# Designing a minibinder for 6-carboxy-5,6,7,8-tetrahydropterin synthase

The target was 6-carboxy-5,6,7,8-tetrahydropterin synthase from Bacillota, or possibly one domain of it. The site combined short stretches of strand, their neighbouring loops and a helical glutamate, and the binder was an 87-residue miniprotein that met it mainly with four strands.

Target sequence: MVALTYIFTFEAAHCLEGYAGDCAHLHGHSYRLEVTVKGPVQADGMVIDFAVLKTLVEESIINRVDHQYLNEVVSFVPTCENLLLWFWKELGAALKPYPHLVLERLVLWETSNARAEITREMESR

Starting binder: GRLHLLDFLKVAYGRLRLRIFVLRDDDGDYVVLIQEKIDDPNDPNADWDEEIFDYPKGDPEFEEFMKAYEKLKAEYKKIREEEKRRQ

Backbone model:
């Protein structure tokens, strides 16, 4: 078993509501998403082609969030934590055609100093 | 009301980094989020300067903003095309 990581960036804005229910916290971020998948090295010498992994993640999530106002894209409060949970679900579905692969870990940086992380071990509990 | 994104512009020119989100609410008011920084290779954690501008429906200042915004977008497109020819 070998783990592969591919790193994505996207630019998006979100608003977290204040106590009055208005958009009091409109912010834009340069997000960094680290996607880790794990599986056996196959006969061609790869776990998965990085180009295939890149396209799979771009089509399933990155193209949906990049250059967007996230409150318009998702129905939940777009915190770093909630985005990660949503990404986990979407990528899990997108990986179904690859039954030999497991989604091992996601790390989402909201700023250079702040990140959230989810792992397969966390989700199995 | 709910906000909807009308347009987004990202500029990366030299050390200048600029992000602009143009949004409109259901009542027809506009909100513009502008973020700017100068990249500092000695401080990769430099914060963005952020400003939010509210324009009520029909505000002529929004039309002035959009003229400047579209001009910036066009100028940046020319810069990106010229950089591609040099590479």
């Amino acid at each position: 078993m070998v783990a592969l990581t591919y790193i994505f960036t996207f630019e998006a804005a979100h608003c977290l509501e204040g106590y009055a229910g208005d958009c009091a916290h409109l912010h834009g971020h340069s997000y960094r998403l680290e996607v880790t998948v794990k599986g056996p090295v196959q006969a061609d010498g790869m776990v998965i082609d990085f180009a295939v992994l890149k396209t799979l993640v771009e089509e399933s999530i990155i193209n949906r969030v990049d250059h967007q106002y996230l409150n318009e894209v998702v129905s939940f409060v777009p915190t770093c934590e909630n985005l990660l949970l949503w990404f986990w679900k979407e990528l899990g579905a997108a990986l179904k055609p690859y039954p030999h692969l497991v989604l091992e870990r996601l790390v989402l940086w909201e700023t250079s100093n702040a990140r959230a992380e989810i792992t397969r071990e966390m989700e199995s509990r | 009301g709910r906000l909807h994104l009308l347009d987004f512009l990202k500029v990366a020119y030299g050390r200048l980094r600029l992000r602009i989100f143009v949004l409109r609410d259901d009542d027809g008011d506009y909100v513009v989020l502008i973020q700017e920084k100068i990249d500092d290779p000695n401080d990769p954690n430099a914060d963005w300067d952020e400003e939010i501008f509210d324009y009520p429906k029909g505000d002529p200042e929004f039309e002035e903003f959009m003229k400047a915004y579209e001009k910036l977008k066009a100028e940046y497109k020319k810069i990106r095309e010229e950089e591609k020819r040099r590479q």

Every structure here, and every gain, loss or lack of change, was estimated by computation rather than measured. Each design was made from the best so far, the baseline, and compared with it.

## The strands over target A13, L26 and Y69

The first design, F21V/N45S, was a far poorer predicted binder than the starting sequence. On the binder's second strand, F21 had rested against target A12 and A13, while N45, in a loop, had hydrogen-bonded to target S112. The variant could not be placed reliably on the target. Both mutations shortened a contacting side chain, so either could have been responsible.

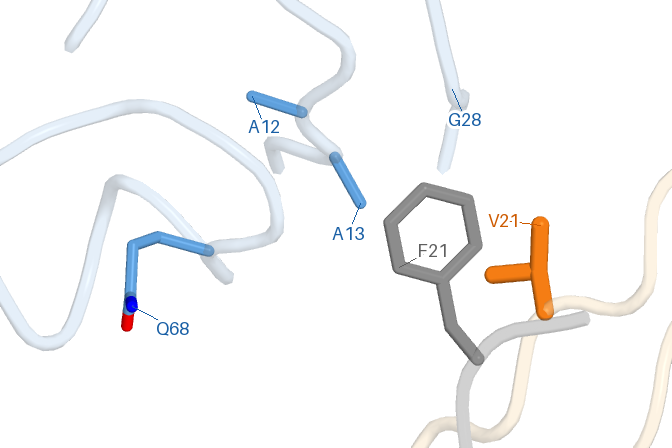
F21V laid onto the earlier pose near target A12, A13, G28 and Q68, with the old side chain gray, the new one orange and target residues blue. Dashes in these pictures mark polar contacts in a single prediction; some don't hold up in repeat predictions, and the text doesn't count them.

L3K/L33I also scored far below the baseline, with no dependable binding mode. The binder's L3, on the first strand, had touched target C23 and Y69, and its L33, on the third, had lain against target L26 and H27. A charge in the first greasy contact or a β-branch in the second could have spoiled the fit.

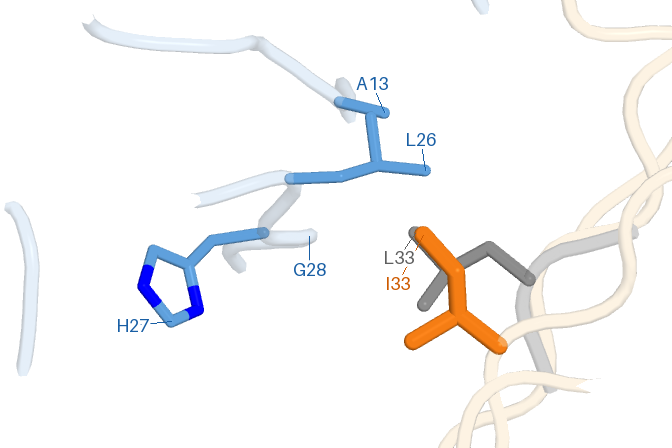
L33I beside target A13, L26, H27 and G28.

With F21M/W48T, predicted binding again fell sharply, and the placement was uncertain. Methionine kept binder position 21 hydrophobic but gave up the flat ring against target A12 and A13. The binder's loop residue W48 had only grazed target S30, so I suspected the lost phenyl ring, though the pairing left that unproven.

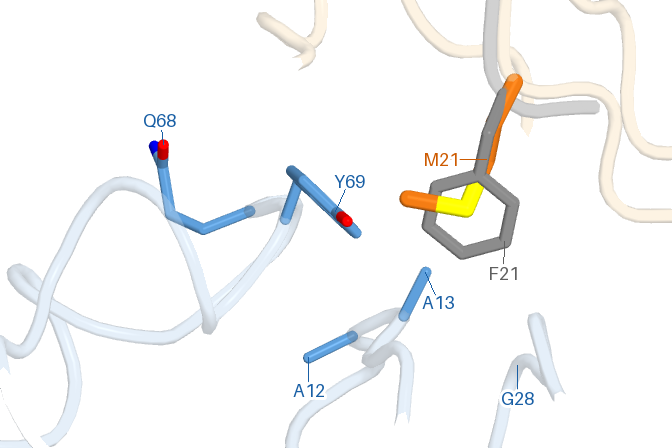
F21M laid onto the earlier pose, with target A12, A13, G28, Q68 and Y69.

L33V/P44G gave a much poorer predicted binder, again without a trustworthy pose. Valine would reach less far toward target L26 and H27 than leucine had. The binder's P44 had made no lasting contact, but replacing it with glycine might have loosened its loop.

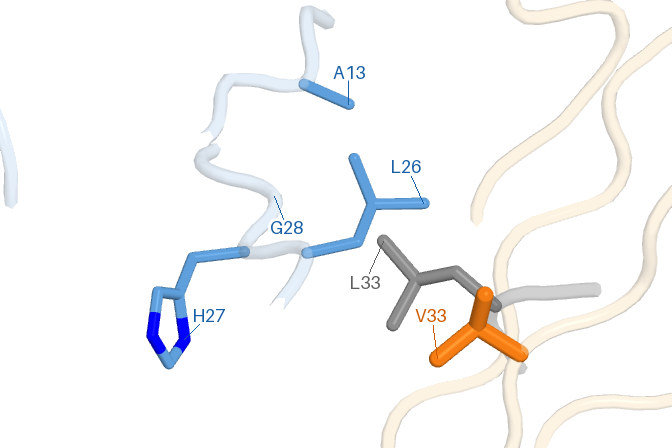
L33V with target A13, L26, H27 and G28.

H4R/F8Y, both on the binder's first strand, scored well below the baseline. H4 had hydrogen-bonded to target E72, and F8 had leaned on target H67. Arginine can pair with glutamate and tyrosine adds only a hydroxyl, yet no convincing complex emerged, and the contacts did not say why.

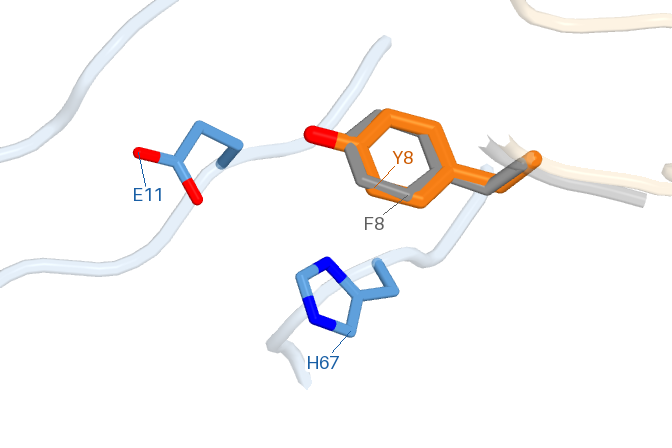
F8Y near target E11 and H67.

L23F alone made a far poorer predicted binder. The leucine, on the binder's second strand, had sat against target Y69. With phenylalanine the pose became unreliable, perhaps because a rigid ring could not fit the same space.

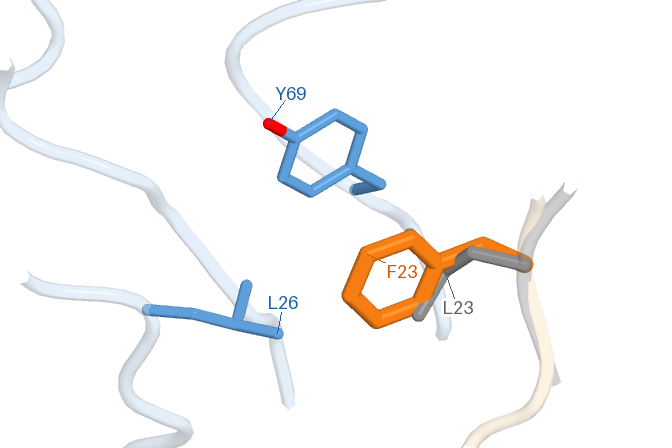
L23F laid onto the earlier pose beside target L26 and Y69.

Another single mutation, L33Q, fell far below the baseline and left the docking unresolved. It put a polar amide where leucine had covered target L26 and H27. Taken with the isoleucine and valine designs, this suggested that both leucine's hydrophobicity and its shape mattered.

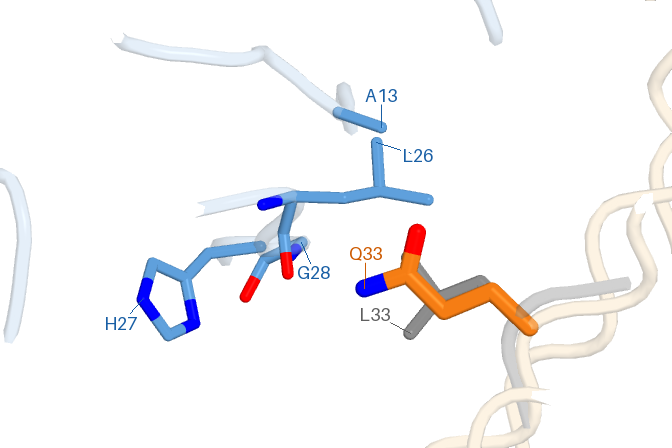
L33Q laid onto the earlier pose, with target A13, L26, H27 and G28.

L23G was likewise a much poorer predicted binder, with no credible placement. Glycine removed the side chain that had met target Y69, and it also tends to destabilize strands. Since phenylalanine had fared as badly, the position seemed to need a closely fitting aliphatic group.

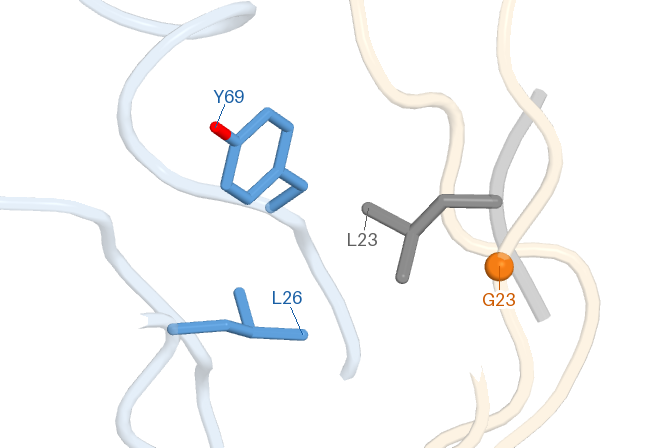
L23G beside target L26 and Y69.

## The periphery and centre of the binder's sheet

A12D/D43Y scored above the baseline and replaced it. Neither binder position, 12 on the first strand or 43 in a loop, touched the target steadily before or after, and binder R19 actually lost its hydrogen bond to target S30. The contacts therefore did not explain the gain, which could not be assigned to either mutation.

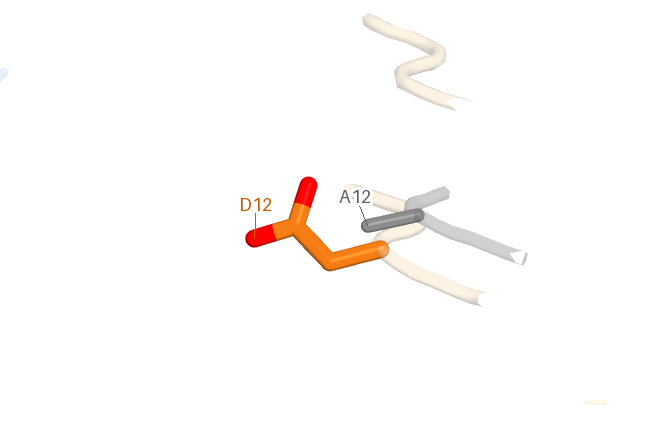
The binder's A12D, with no target residue close enough to be drawn.

On this new baseline, L3W/F21L was a far poorer predicted binder, and its position on the target was doubtful. Tryptophan may have crowded the spot by target C23 and Y69, while leucine removed the ring over target A12 and A13. Every non-aromatic replacement at binder position 21 had now scored badly, though always alongside another mutation.

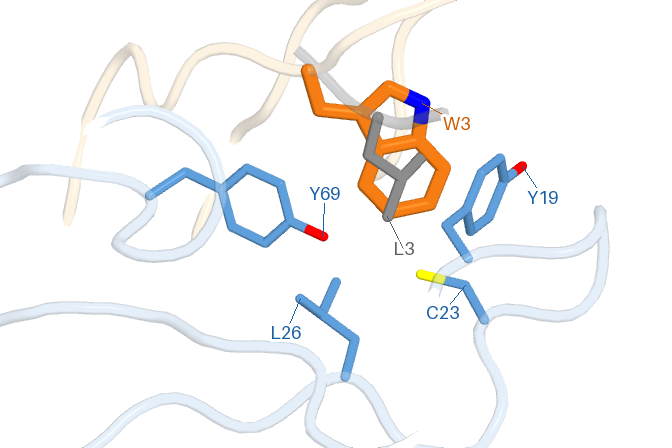
L3W among target Y19, C23, L26 and Y69.

F21W produced a better predicted binder and was carried forward. The indole kept the contacts with target A12 and A13 and extended to target E11, H67 and Q68. Elsewhere, binder N45 picked up target N113, and binder I52 lost touch with target L26. The small target alanines probably left room for a broad ring, which tryptophan filled more fully than phenylalanine.

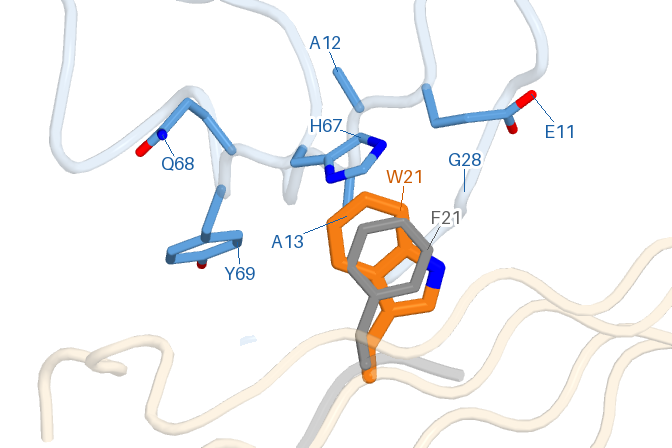
F21W with target E11, A12, A13, G28, H67, Q68 and Y69.

## The first strand along target H67 to E72

H4N/L5I scored far below the tryptophan-bearing baseline. Asparagine did not keep the hydrogen bond from binder H4 to target E72. Isoleucine still touched target Y69, but lost both the contact with target Q68 and the backbone hydrogen bond to E72 that L5 had made. Releasing E72 at both positions plausibly unfastened this end of the strand.

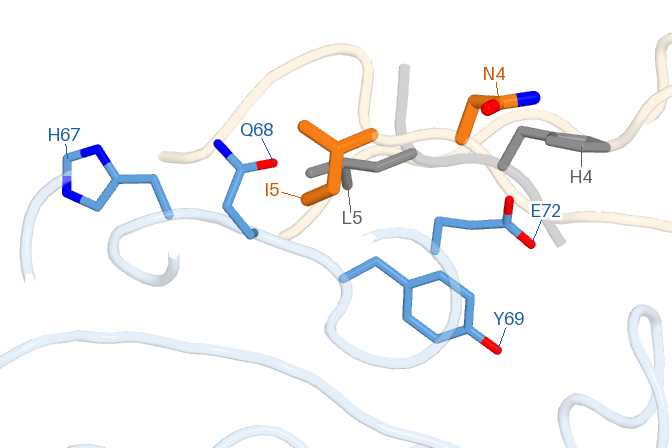
H4N/L5I alongside target H67, Q68, Y69 and E72.

F8L was a poorer predicted binder, though the drop was less severe. Phenylalanine had spanned target E11 and H67, whereas leucine reached only H67. Binder K10 shifted toward H67, giving up its salt bridge to E11, and binder W21 also lost E11. New hydrogen bonds from binder D47 to target S112 did not compensate. The phenyl ring seemed to help organize the packing around E11.

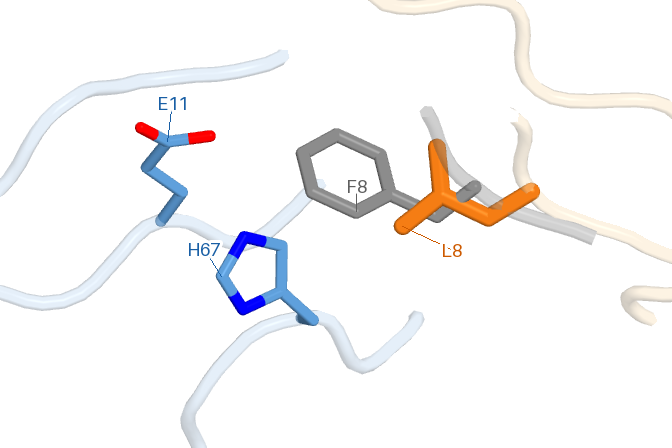
F8L near target E11 and H67.

## Contacts around target Y19, H27 and E11

G1N/D54K scored above the baseline and became the new one. Neither binder position had made steady contact before. Now N1 brushed target Y19, A20 and G21, while K54, on the fourth strand, hydrogen-bonded to target Y19 and the backbone of G21. Binder L3 and D25 also engaged Y19, D25 with a hydrogen bond, although binder L5 lost target Y69. Lysine's long reach and donor group suited this loop, but the two mutations were not tested separately.

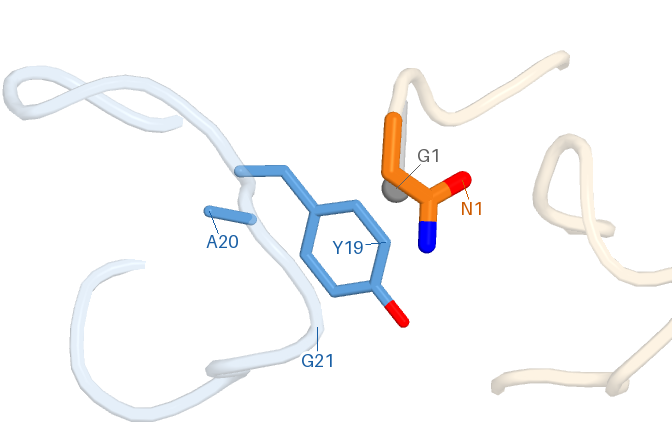
G1N next to target Y19, A20 and G21.

W48F/E50S scored about level with the baseline and was not kept. Binder position 48 still only skimmed target S30. On the fourth strand, E50 had lain against target H27 and hydrogen-bonded to it and to the backbone of G28. Serine did none of this, and binder W21 lost target H67. Those interactions apparently added little overall, perhaps because polar groups pay to shed water on binding.

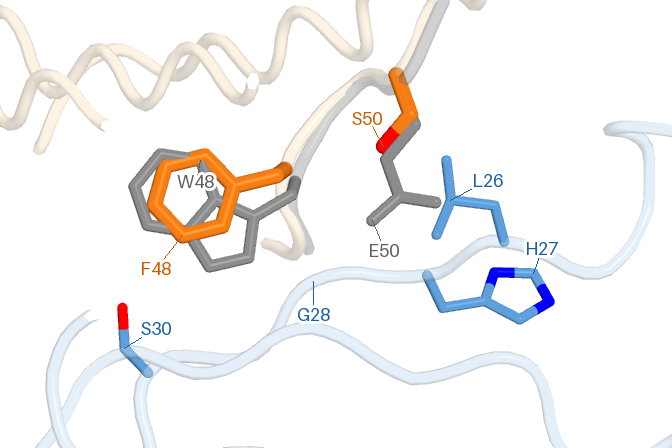
W48F/E50S with target L26, H27, G28 and S30.

L3M/L23I proved a much poorer predicted binder. At binder position 3, contacts with target Y19, L26 and Y69 gave way to C23 and Y69, while position 23 moved from target Y69 to L26. Binder D25 let go of target Y19, and binder W21 of target H67. Both replacements were hydrophobic, so shape was the likelier problem, though their effects could not be separated.

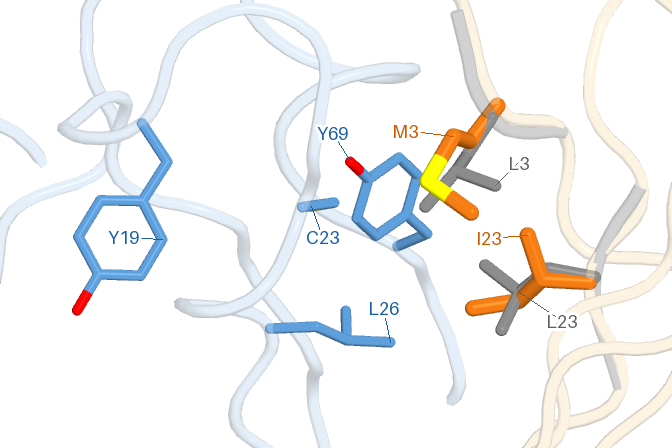
L3M/L23I among target Y19, C23, L26 and Y69.

N1I left the score essentially unchanged, so the asparagine stayed. Isoleucine settled against target Y19 and A20, which asparagine had only brushed. This tolerance at the binder's terminus hinted that K54 had mattered more in the earlier gain, without proving it.

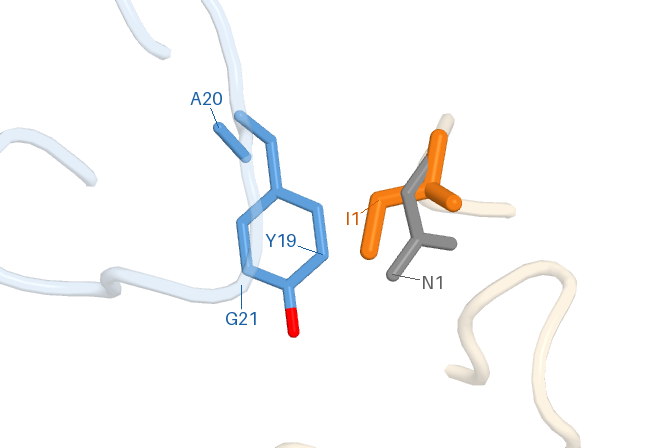
N1I next to target Y19, A20 and G21.

K10M was neither a better nor a poorer predicted binder, and was not adopted. On the binder's first strand, methionine kept lysine's contact with target E11 but could not form its salt bridge. The charge looked dispensable, possibly because binder R19 also paired with E11. That made the lost salt bridge an unlikely sole explanation for the F8L result.

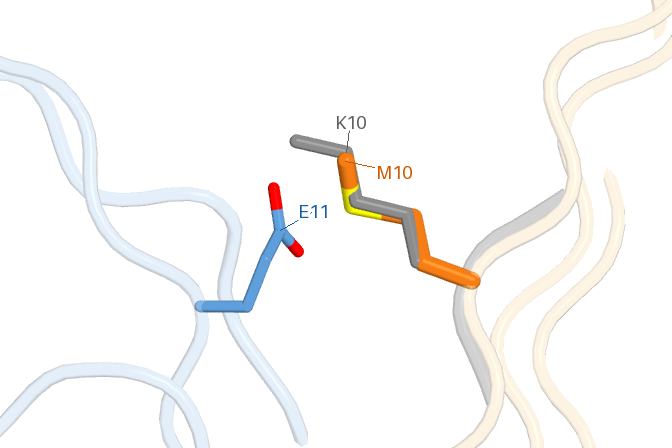
K10M beside target E11.

## The whole interface

The best design carried G1N/A12D/F21W/D43Y/D54K. It was a far better predicted binder than the start, with a confidently modelled interface.

Final binder: NRLHLLDFLKVDYGRLRLRIWVLRDDDGDYVVLIQEKIDDPNYPNADWDEEIFKYPKGDPEFEEFMKAYEKLKAEYKKIREEEKRRQ

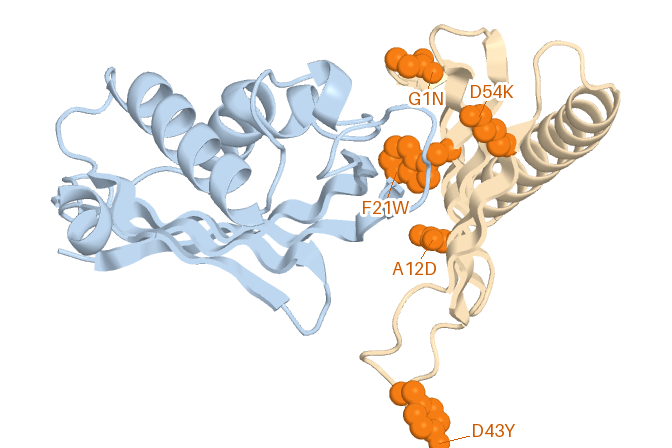
The final complex, with the target pale blue, the binder pale orange and side chains that differ from the start as orange spheres.

The predictions favored a large aromatic at binder position 21, best of all tryptophan, spread over target A12 and A13 and reaching E11, H67 and Q68. Around it they favored phenylalanine at binder position 8 and leucines at 23 and 33, against target Y69 and L26/H27 respectively. Binder L3, H4 and L5 also appeared worth keeping, the latter two for their hydrogen bonds to target E72, although all were changed only in pairs. The best model also held the target's Y19 loop through hydrogen bonds from binder D25 and K54.

Binder positions 1, 10, 48 and 50 tolerated the replacements tried, even where a salt bridge or hydrogen bonds disappeared. The changes to avoid, on these predictions, were non-aromatic residues at 8 or 21, a ring or glycine at 23, and a polar side chain at 33. Even swapping a contacting leucine for isoleucine looked risky, since every design that did so scored far below its baseline.